# Design review: a minibinder for an Alistipes relaxase domain protein

The target was a relaxase/mobilization nuclease domain-containing protein from Alistipes.

Target sequence: MVANIRSDSSPGGALYYNKEKVDKDEAEILYWQKMLEPYDKRGRLDIDACMESFRPYLEANRRTSNTVSHVSLNPSPEDKLTDEQLREVAREYMERMGYGNQPYIVFKHKDISREHLHIVSLRVDENGHKISDSYDLSCPAVL

Starting binder: VREVRKDFKRIYKKYKNSNDVRELFKFYLILLSILQNLQQKVYKLPNKKGKKFSKKYKIKKKKFRIFRKEIRILLKILRKLIRKISKLRRV

Predicted structure:
Amino acid sequence: MVANIRSDSSPGGALYYNKEKVDKDEAEILYWQKMLEPYDKRGRLDIDACMESFRPYLEANRRTSNTVSHVSLNPSPEDKLTDEQLREVAREYMERMGYGNQPYIVFKHKDISREHLHIVSLRVDENGHKISDSYDLSCPAVL
Amino acid sequence: VREVRKDFKRIYKKYKNSNDVRELFKFYLILLSILQNLQQKVYKLPNKKGKKFSKKYKIKKKKFRIFRKEIRILLKILRKLIRKISKLRRV
Repeated sequence: MVANIRSDSSPGGALYYNKEKVDKDEAEILYWQKMLEPYDKRGRLDIDACMESFRPYLEANRRTSNTVSHVSLNPSPEDKLTDEQLREVAREYMERMGYGNQPYIVFKHKDISREHLHIVSLRVDENGHKISDSYDLSCPAVL
Repeated sequence: VREVRKDFKRIYKKYKNSNDVRELFKFYLILLSILQNLQQKVYKLPNKKGKKFSKKYKIKKKKFRIFRKEIRILLKILRKLIRKISKLRRV
């Protein structure tokens, strides 16, 4: 499995990218934790609800830029994983990266011949402390 | 689930007048954890119980309605907490 990690100063861009795919039926919400409901009335992604979920964390540390983590996980094509297995991969990856207690949302993308994951989360914890990014730069693609 | 809802309202009343942002955020996170558990049951989120629960929805239709009501109550409380925390931090 290969992981690509990107940082951003606002969650809106990462969320909008994934909402565009969800609205085209090219992605779906696979999992989420420590967030309000991410669904709008039509069962699509509610960006405003996601931003509301992120607000208490973002306001805990107004000094730090690049507070958003946007990860893409690409399982090996040989590992035809079920949705439950993909949820477990996402949870295990985020736990290993130190994000186990963070709010995050996982999207399954299916707009290519294989399924892959996008995860949007925050690098600021509930105390306003930045989660270590040492693994972001040297994270092996062993998952 | 009904007993958990009564505990939420009692605990929220205890803390709603707090002006300690860290205390309020810890309370918010506790309620989020409980919300997540309910949402896993309703939205068939990932665990073995979620899949088993969805296969038996017609048997547990009454519980599904109760969980949805509890979720709505929790969401209202959580949003109030978010607004209060934001207001206290704007100083």

All structures and statements about binding here come from computation, not experiment.

## The target's Trp32 to Glu37 stretch and the binder loop

The first candidate, Q39N in binder helix 2, gave a large predicted loss. Gln39 had rested against target Trp32, whereas the shorter Asn only grazed Trp32 and Glu37. Binder Gln36 also lost its hydrogen bond to the backbone of target Lys34, and binder Tyr43 its packing against target Glu37. Asn probably lacked the reach to hold this patch together.

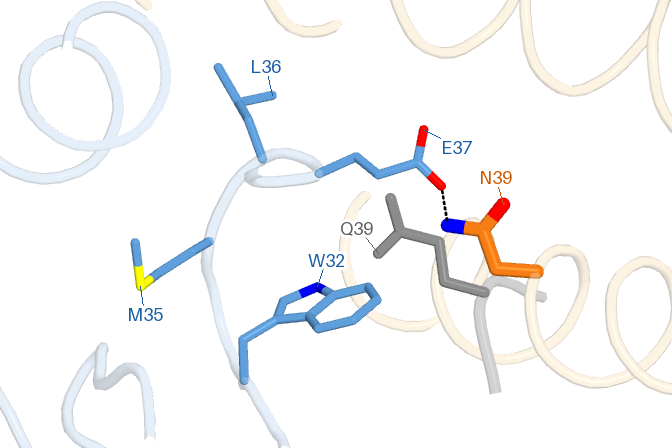
Q39N beside target Trp32, Met35, Leu36 and Glu37, with the old side chain gray, the new one orange and target residues blue. Here and below, any dashes link polar atoms that lie close in one sampled model; the discussion ignores those that don't recur across predictions.

For L35M, in the same helix, the predicted effect was negative. Binder Leu35 had only brushed target Met35 and Leu36. Methionine made fuller contact with Leu36, but binder Tyr43 again lost its packing against target Glu37, which may have outweighed the addition.

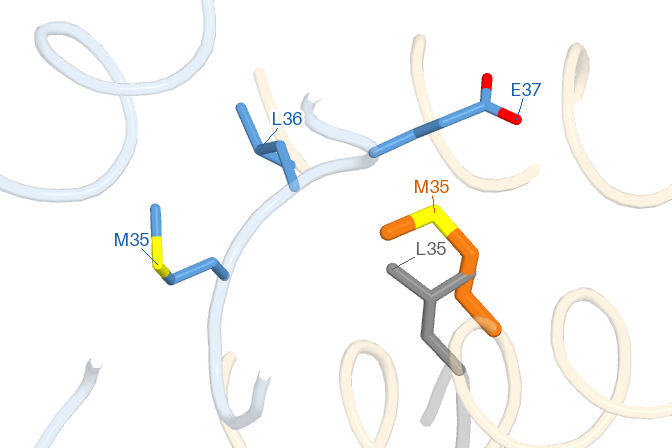
L35M with target Met35, Leu36 and Glu37.

L45Y and K51D, made together in the binder loop, were computed to be neutral. Position 45 exchanged target Trp32 for Glu84 and Arg87, while binder Pro46 took up contact with Trp32. Position 51 had no lasting partner before or after. The loop seemed to trade one set of contacts for an equivalent one.

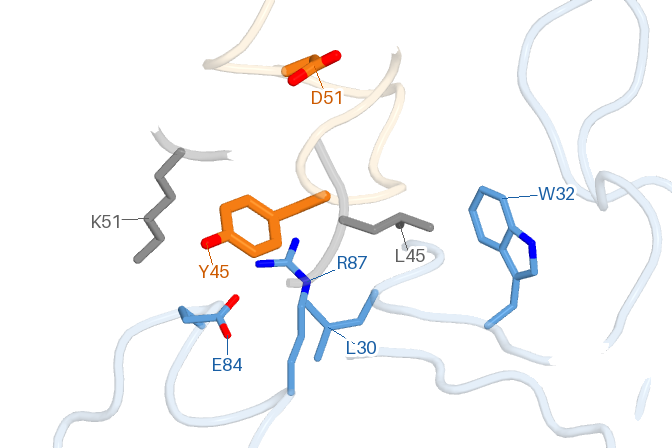
L45Y and K51D with target Leu30, Trp32, Glu84 and Arg87.

Q39R was computed to be unfavorable. Arginine kept the contact with target Trp32 and added a salt bridge to Glu37, but the binder shifted and its Tyr43 no longer lay against Glu37. With both a shorter and a longer side chain faring worse, glutamine's size appeared to suit this site.

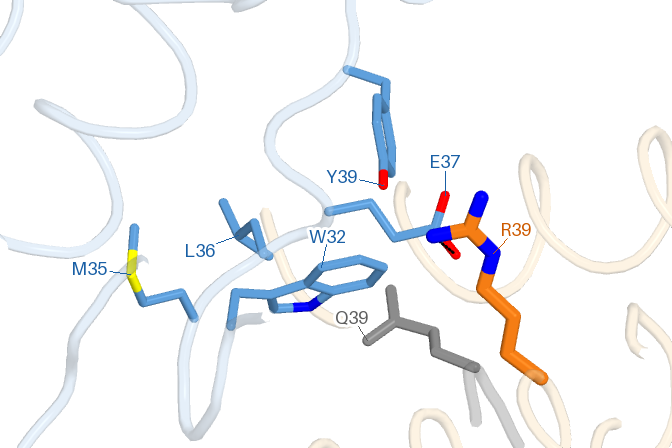
Q39R with target Trp32, Met35, Leu36, Glu37 and Tyr39.

## The target's Pro56 helix and nearby loops

R90Y, at the end of binder helix 3, left the prediction essentially unchanged. Arginine and tyrosine both only skimmed target Arg62, so there was probably little at stake.

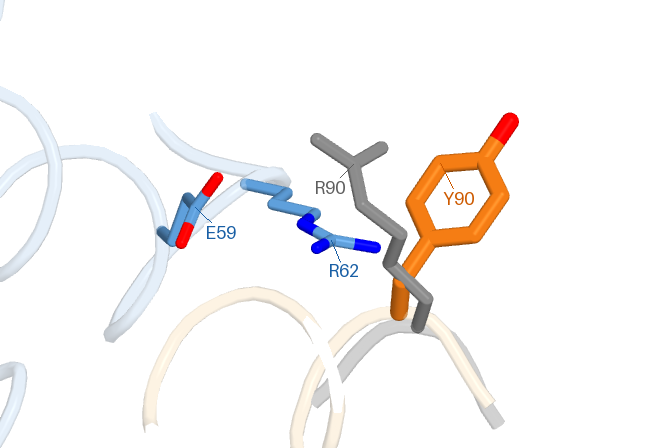
R90Y with target Glu59 and Arg62.

F25M in helix 2 brought a predicted gain and became the working design. Phe25 had lain against target Pro56, Tyr57 and Glu126; methionine kept Pro56 and Glu126. The contacts alone did not explain the gain, though a flexible hydrophobic chain may fit there more easily than a rigid ring.

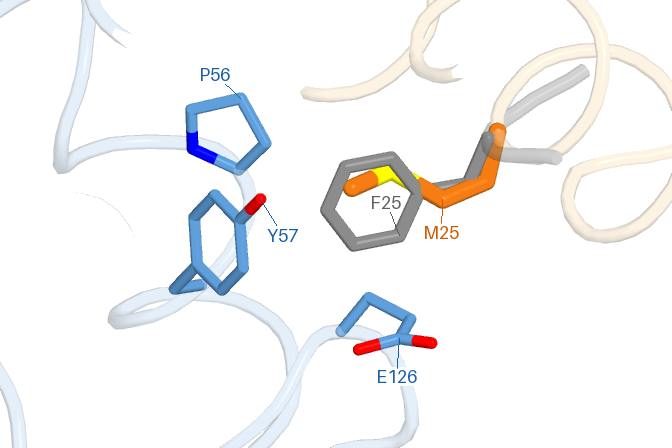
F25M with target Pro56, Tyr57 and Glu126.

The predicted effect of L32I, also in helix 2, was neutral. Isoleucine met target Lys34 and Met35 just as leucine had, suggesting that either aliphatic shape would serve.

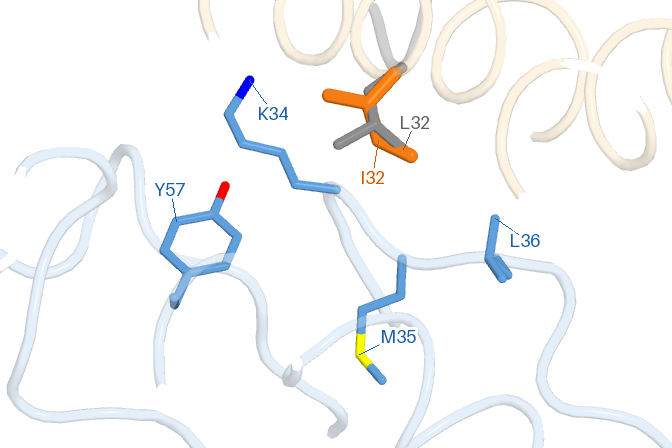
L32I with target Lys34, Met35, Leu36 and Tyr57.

Pairing Y43G in helix 2 with R89M in helix 3 produced a predicted loss. Tyr43 had contacted target Trp32, Glu37 and Tyr39 and hydrogen-bonded to Glu37, all of which disappeared with glycine. Met89 stayed near target Pro56 and Glu59 but could not reproduce arginine's hydrogen bond to the Pro56 backbone. The binder also moved. Either change could have been responsible.

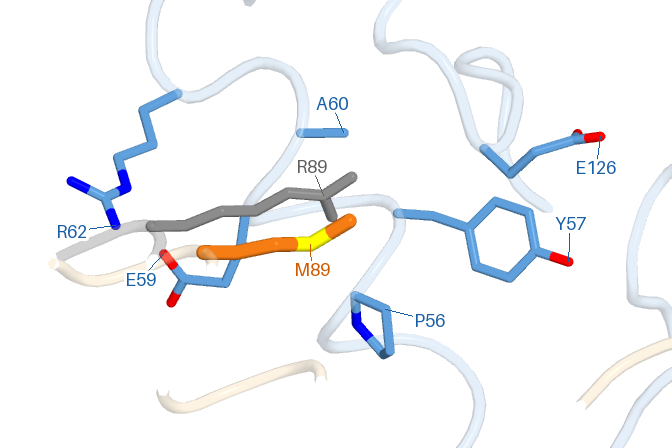
R89M with target Pro56, Tyr57, Glu59, Ala60, Arg62 and Glu126.

## The binder loop and the surface around target Leu36

K52R in the binder loop made no appreciable predicted difference. Lysine had no steady partner, while arginine formed a salt bridge with target Glu84. An exposed ion pair competes with water, which may be why it added so little.

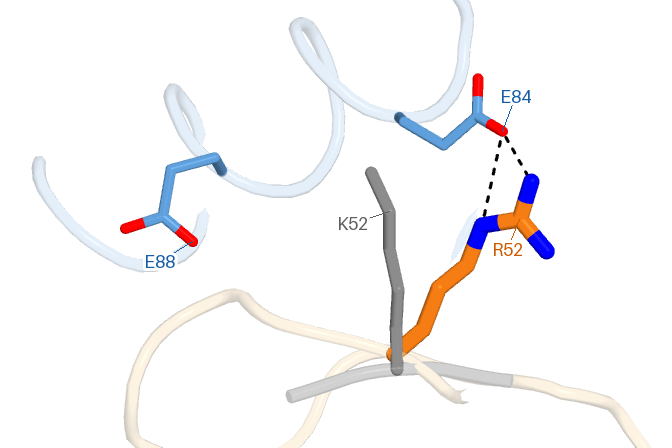
K52R with target Glu84 and Glu88.

With K48A, in the same loop, the computed result stayed level. Lys48 had made only glancing contact with target Arg91, and alanine made no lasting contact, so the long side chain seemed dispensable.

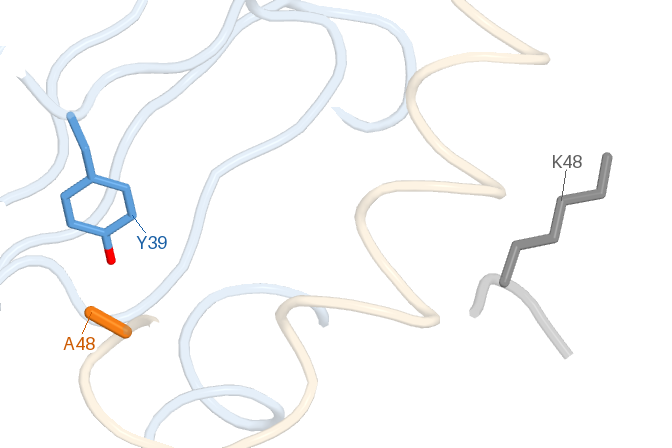
K48A with target Tyr39, the old binder laid onto the new pose.

L78Q in helix 3 was computed to be neutral. Glutamine leaned on target Leu36 as leucine had, its methylene groups presumably supplying enough nonpolar surface.

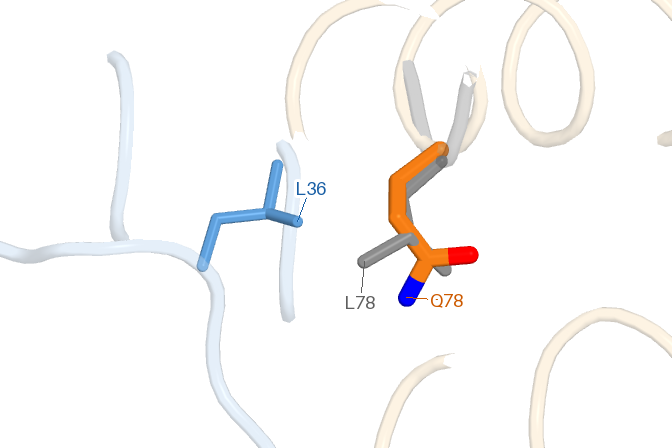
L78Q with target Leu36.

## Target Tyr31 to Leu36 and Glu52

M25F combined with Q36K, both in helix 2, led to a large predicted loss. Phe25 regained target Tyr57. Gln36 had hydrogen-bonded to the backbones of target Trp32 and Lys34, but lysine kept only the Trp32 bond. The binder shifted, pulling its Tyr28 off target Pro56 and its Leu29 off Glu126.

Phenylalanine was already the less favored choice at position 25, but the size of this loss suggested that Q36K also contributed, although it was never tried alone. Glutamine can both donate and accept hydrogen bonds along an exposed backbone, whereas lysine's side chain only donates.

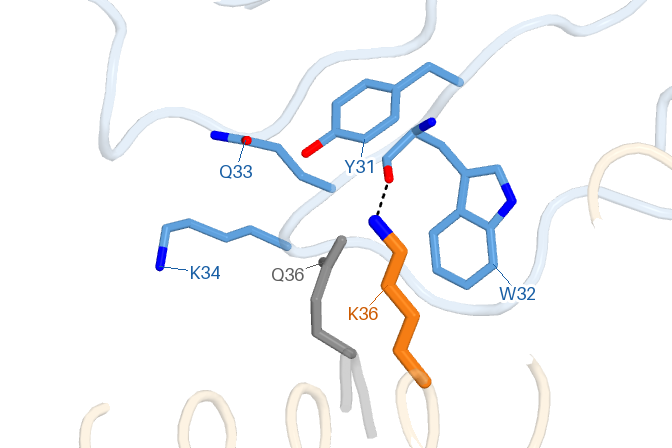
Q36K with target Tyr31, Trp32, Gln33 and Lys34.

For L32F the predicted effect was negative. The ring kept leucine's contacts with target Lys34 and Met35 and also reached Leu36. Since isoleucine had been tolerated, the likely problem was aromatic bulk in a space suited to something smaller.

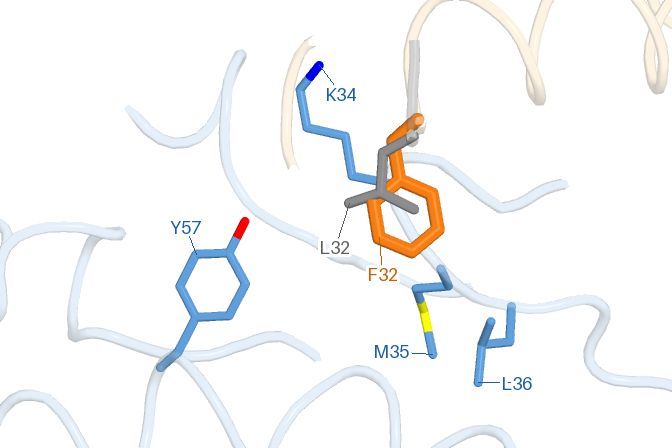
L32F with target Lys34, Met35, Leu36 and Tyr57.

K44H, at the start of the binder loop, yielded neither a predicted gain nor a loss. Histidine settled against target Tyr31, where lysine had no stable contact, but this peripheral addition apparently counted for little.

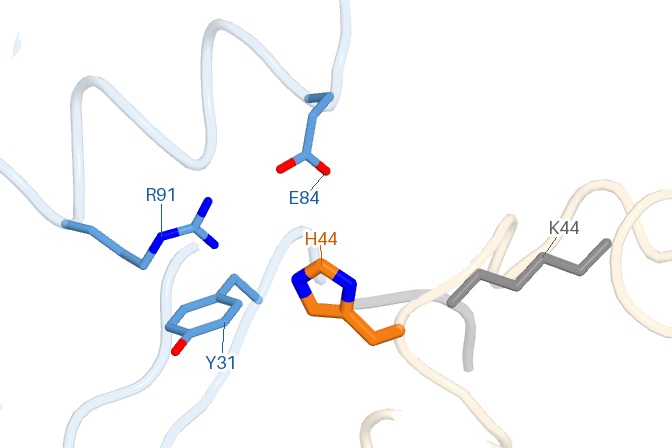
K44H with target Tyr31, Glu84 and Arg91.

R79E in helix 3 was computed to be unfavorable. Arg79 had lain across target Leu36 and Glu52 and formed a salt bridge with Glu52. Glutamate lost that bridge and hardly reached Leu36. Placing a negative charge near Glu52 probably added to the cost.

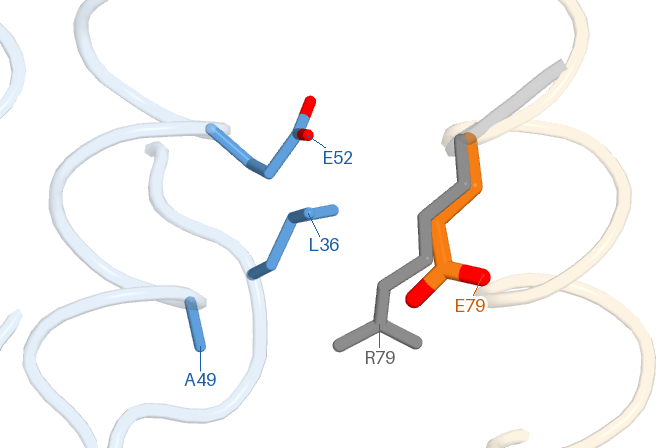
R79E with target Leu36, Ala49 and Glu52.

## Binder helix 3 and the adjoining loop

L75D and S86V, both in helix 3, together gave a predicted gain and were carried into the working design. Leu75 had contacted target Leu36 and Glu37, while aspartate only grazed Leu36. Ser86 had hydrogen-bonded to target Glu59, and valine instead nestled against Arg55 and Glu59, whose side chains have nonpolar stems.

Elsewhere, binder Gln39 gained a hydrogen bond to the backbone of target Met35, and binder Arg90 a salt bridge to target Glu59. Binder Arg79 lost its bridge to target Glu52, and binder Gln36 its bond to the target Trp32 backbone. The benefit could not be assigned to either change alone.

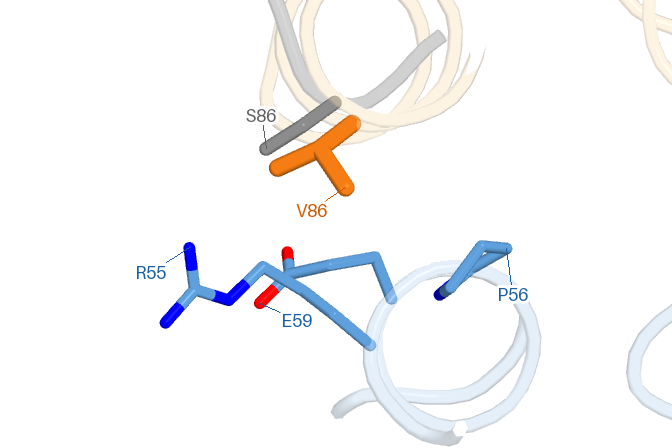
S86V with target Arg55, Pro56 and Glu59.

G50V in the binder loop resulted in a predicted loss. Neither residue had a steady target contact, yet the binder moved, and its Gln39 lost hydrogen bonds to target Trp32 and the Met35 backbone. Glycine may have allowed a loop conformation that branched valine could not adopt.

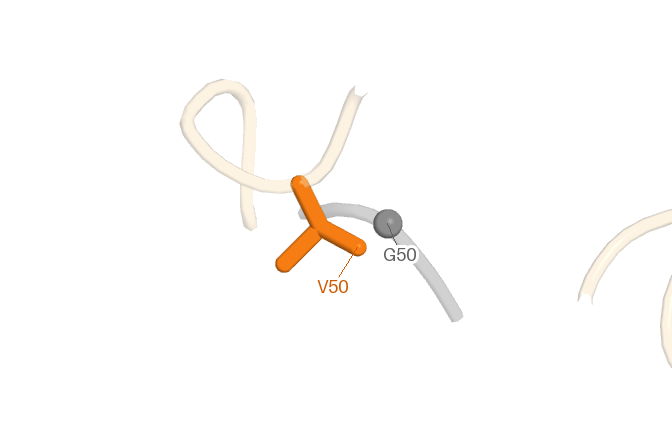
G50V, with no target residue close enough to be drawn.

L32I with R89H was computed to be neutral. Ile32 again preserved contact with target Lys34 and Met35. His89 lost arginine's hydrogen bonds to the backbones of target Pro56 and Glu126, but kept contact with Glu59 and Ala60 and the bond from its own backbone to target Arg62. Arginine's side-chain bonds therefore seemed replaceable in this setting.

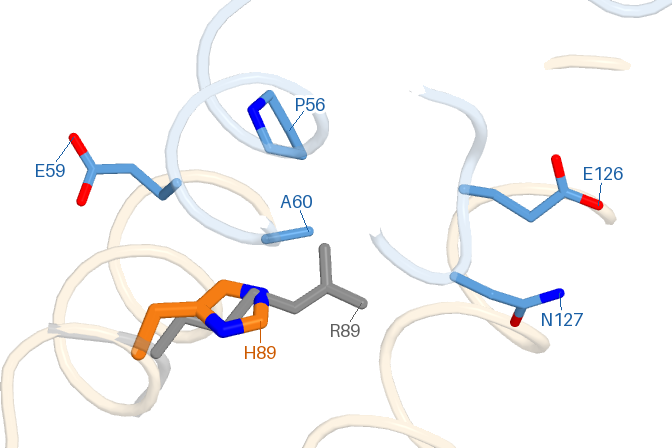
R89H with target Pro56, Glu59, Ala60, Glu126 and Asn127.

## The resulting design

The best design carried F25M, L75D and S86V. It showed a large predicted gain over the start, and its interface was modelled with confidence.

Final binder: VREVRKDFKRIYKKYKNSNDVRELMKFYLILLSILQNLQQKVYKLPNKKGKKFSKKYKIKKKKFRIFRKEIRILDKILRKLIRKIVKLRRV

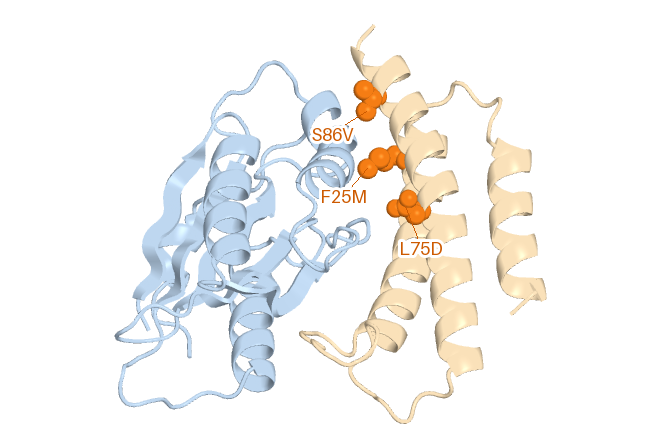
The whole final complex, with the target pale blue, the binder pale orange and side chains that differ from the start as orange spheres.

## What the predictions favor against this target

The target's Trp32 to Glu37 stretch appeared to be the most demanding region. The predictions favored glutamine at binder position 39, against target Trp32 and the Met35 backbone. They also supported keeping binder Gln36 for backbone hydrogen bonding and Tyr43 against target Trp32, Glu37 and Tyr39, though those two were changed only in pairs. Binder position 32 suited leucine or isoleucine, and position 35 leucine over methionine.

Around target Pro56, the predictions favored methionine at binder position 25, which also reached Tyr57 in the final model, with binder Tyr28 and Ile82 providing further packing. Val86 against target Arg55 and Glu59 was favored in combination with Asp75. Binder position 89 accepted arginine or, alongside Ile32, histidine, and position 79 preferred arginine to glutamate.

The computed results argued against shortening or charging binder position 39, adding aromatic bulk at 25 or 32, putting an acid at 79, or replacing loop Gly50 with valine. New loop contacts brought no predicted benefit, and preserving the fit of the two contacting helices seemed to matter more.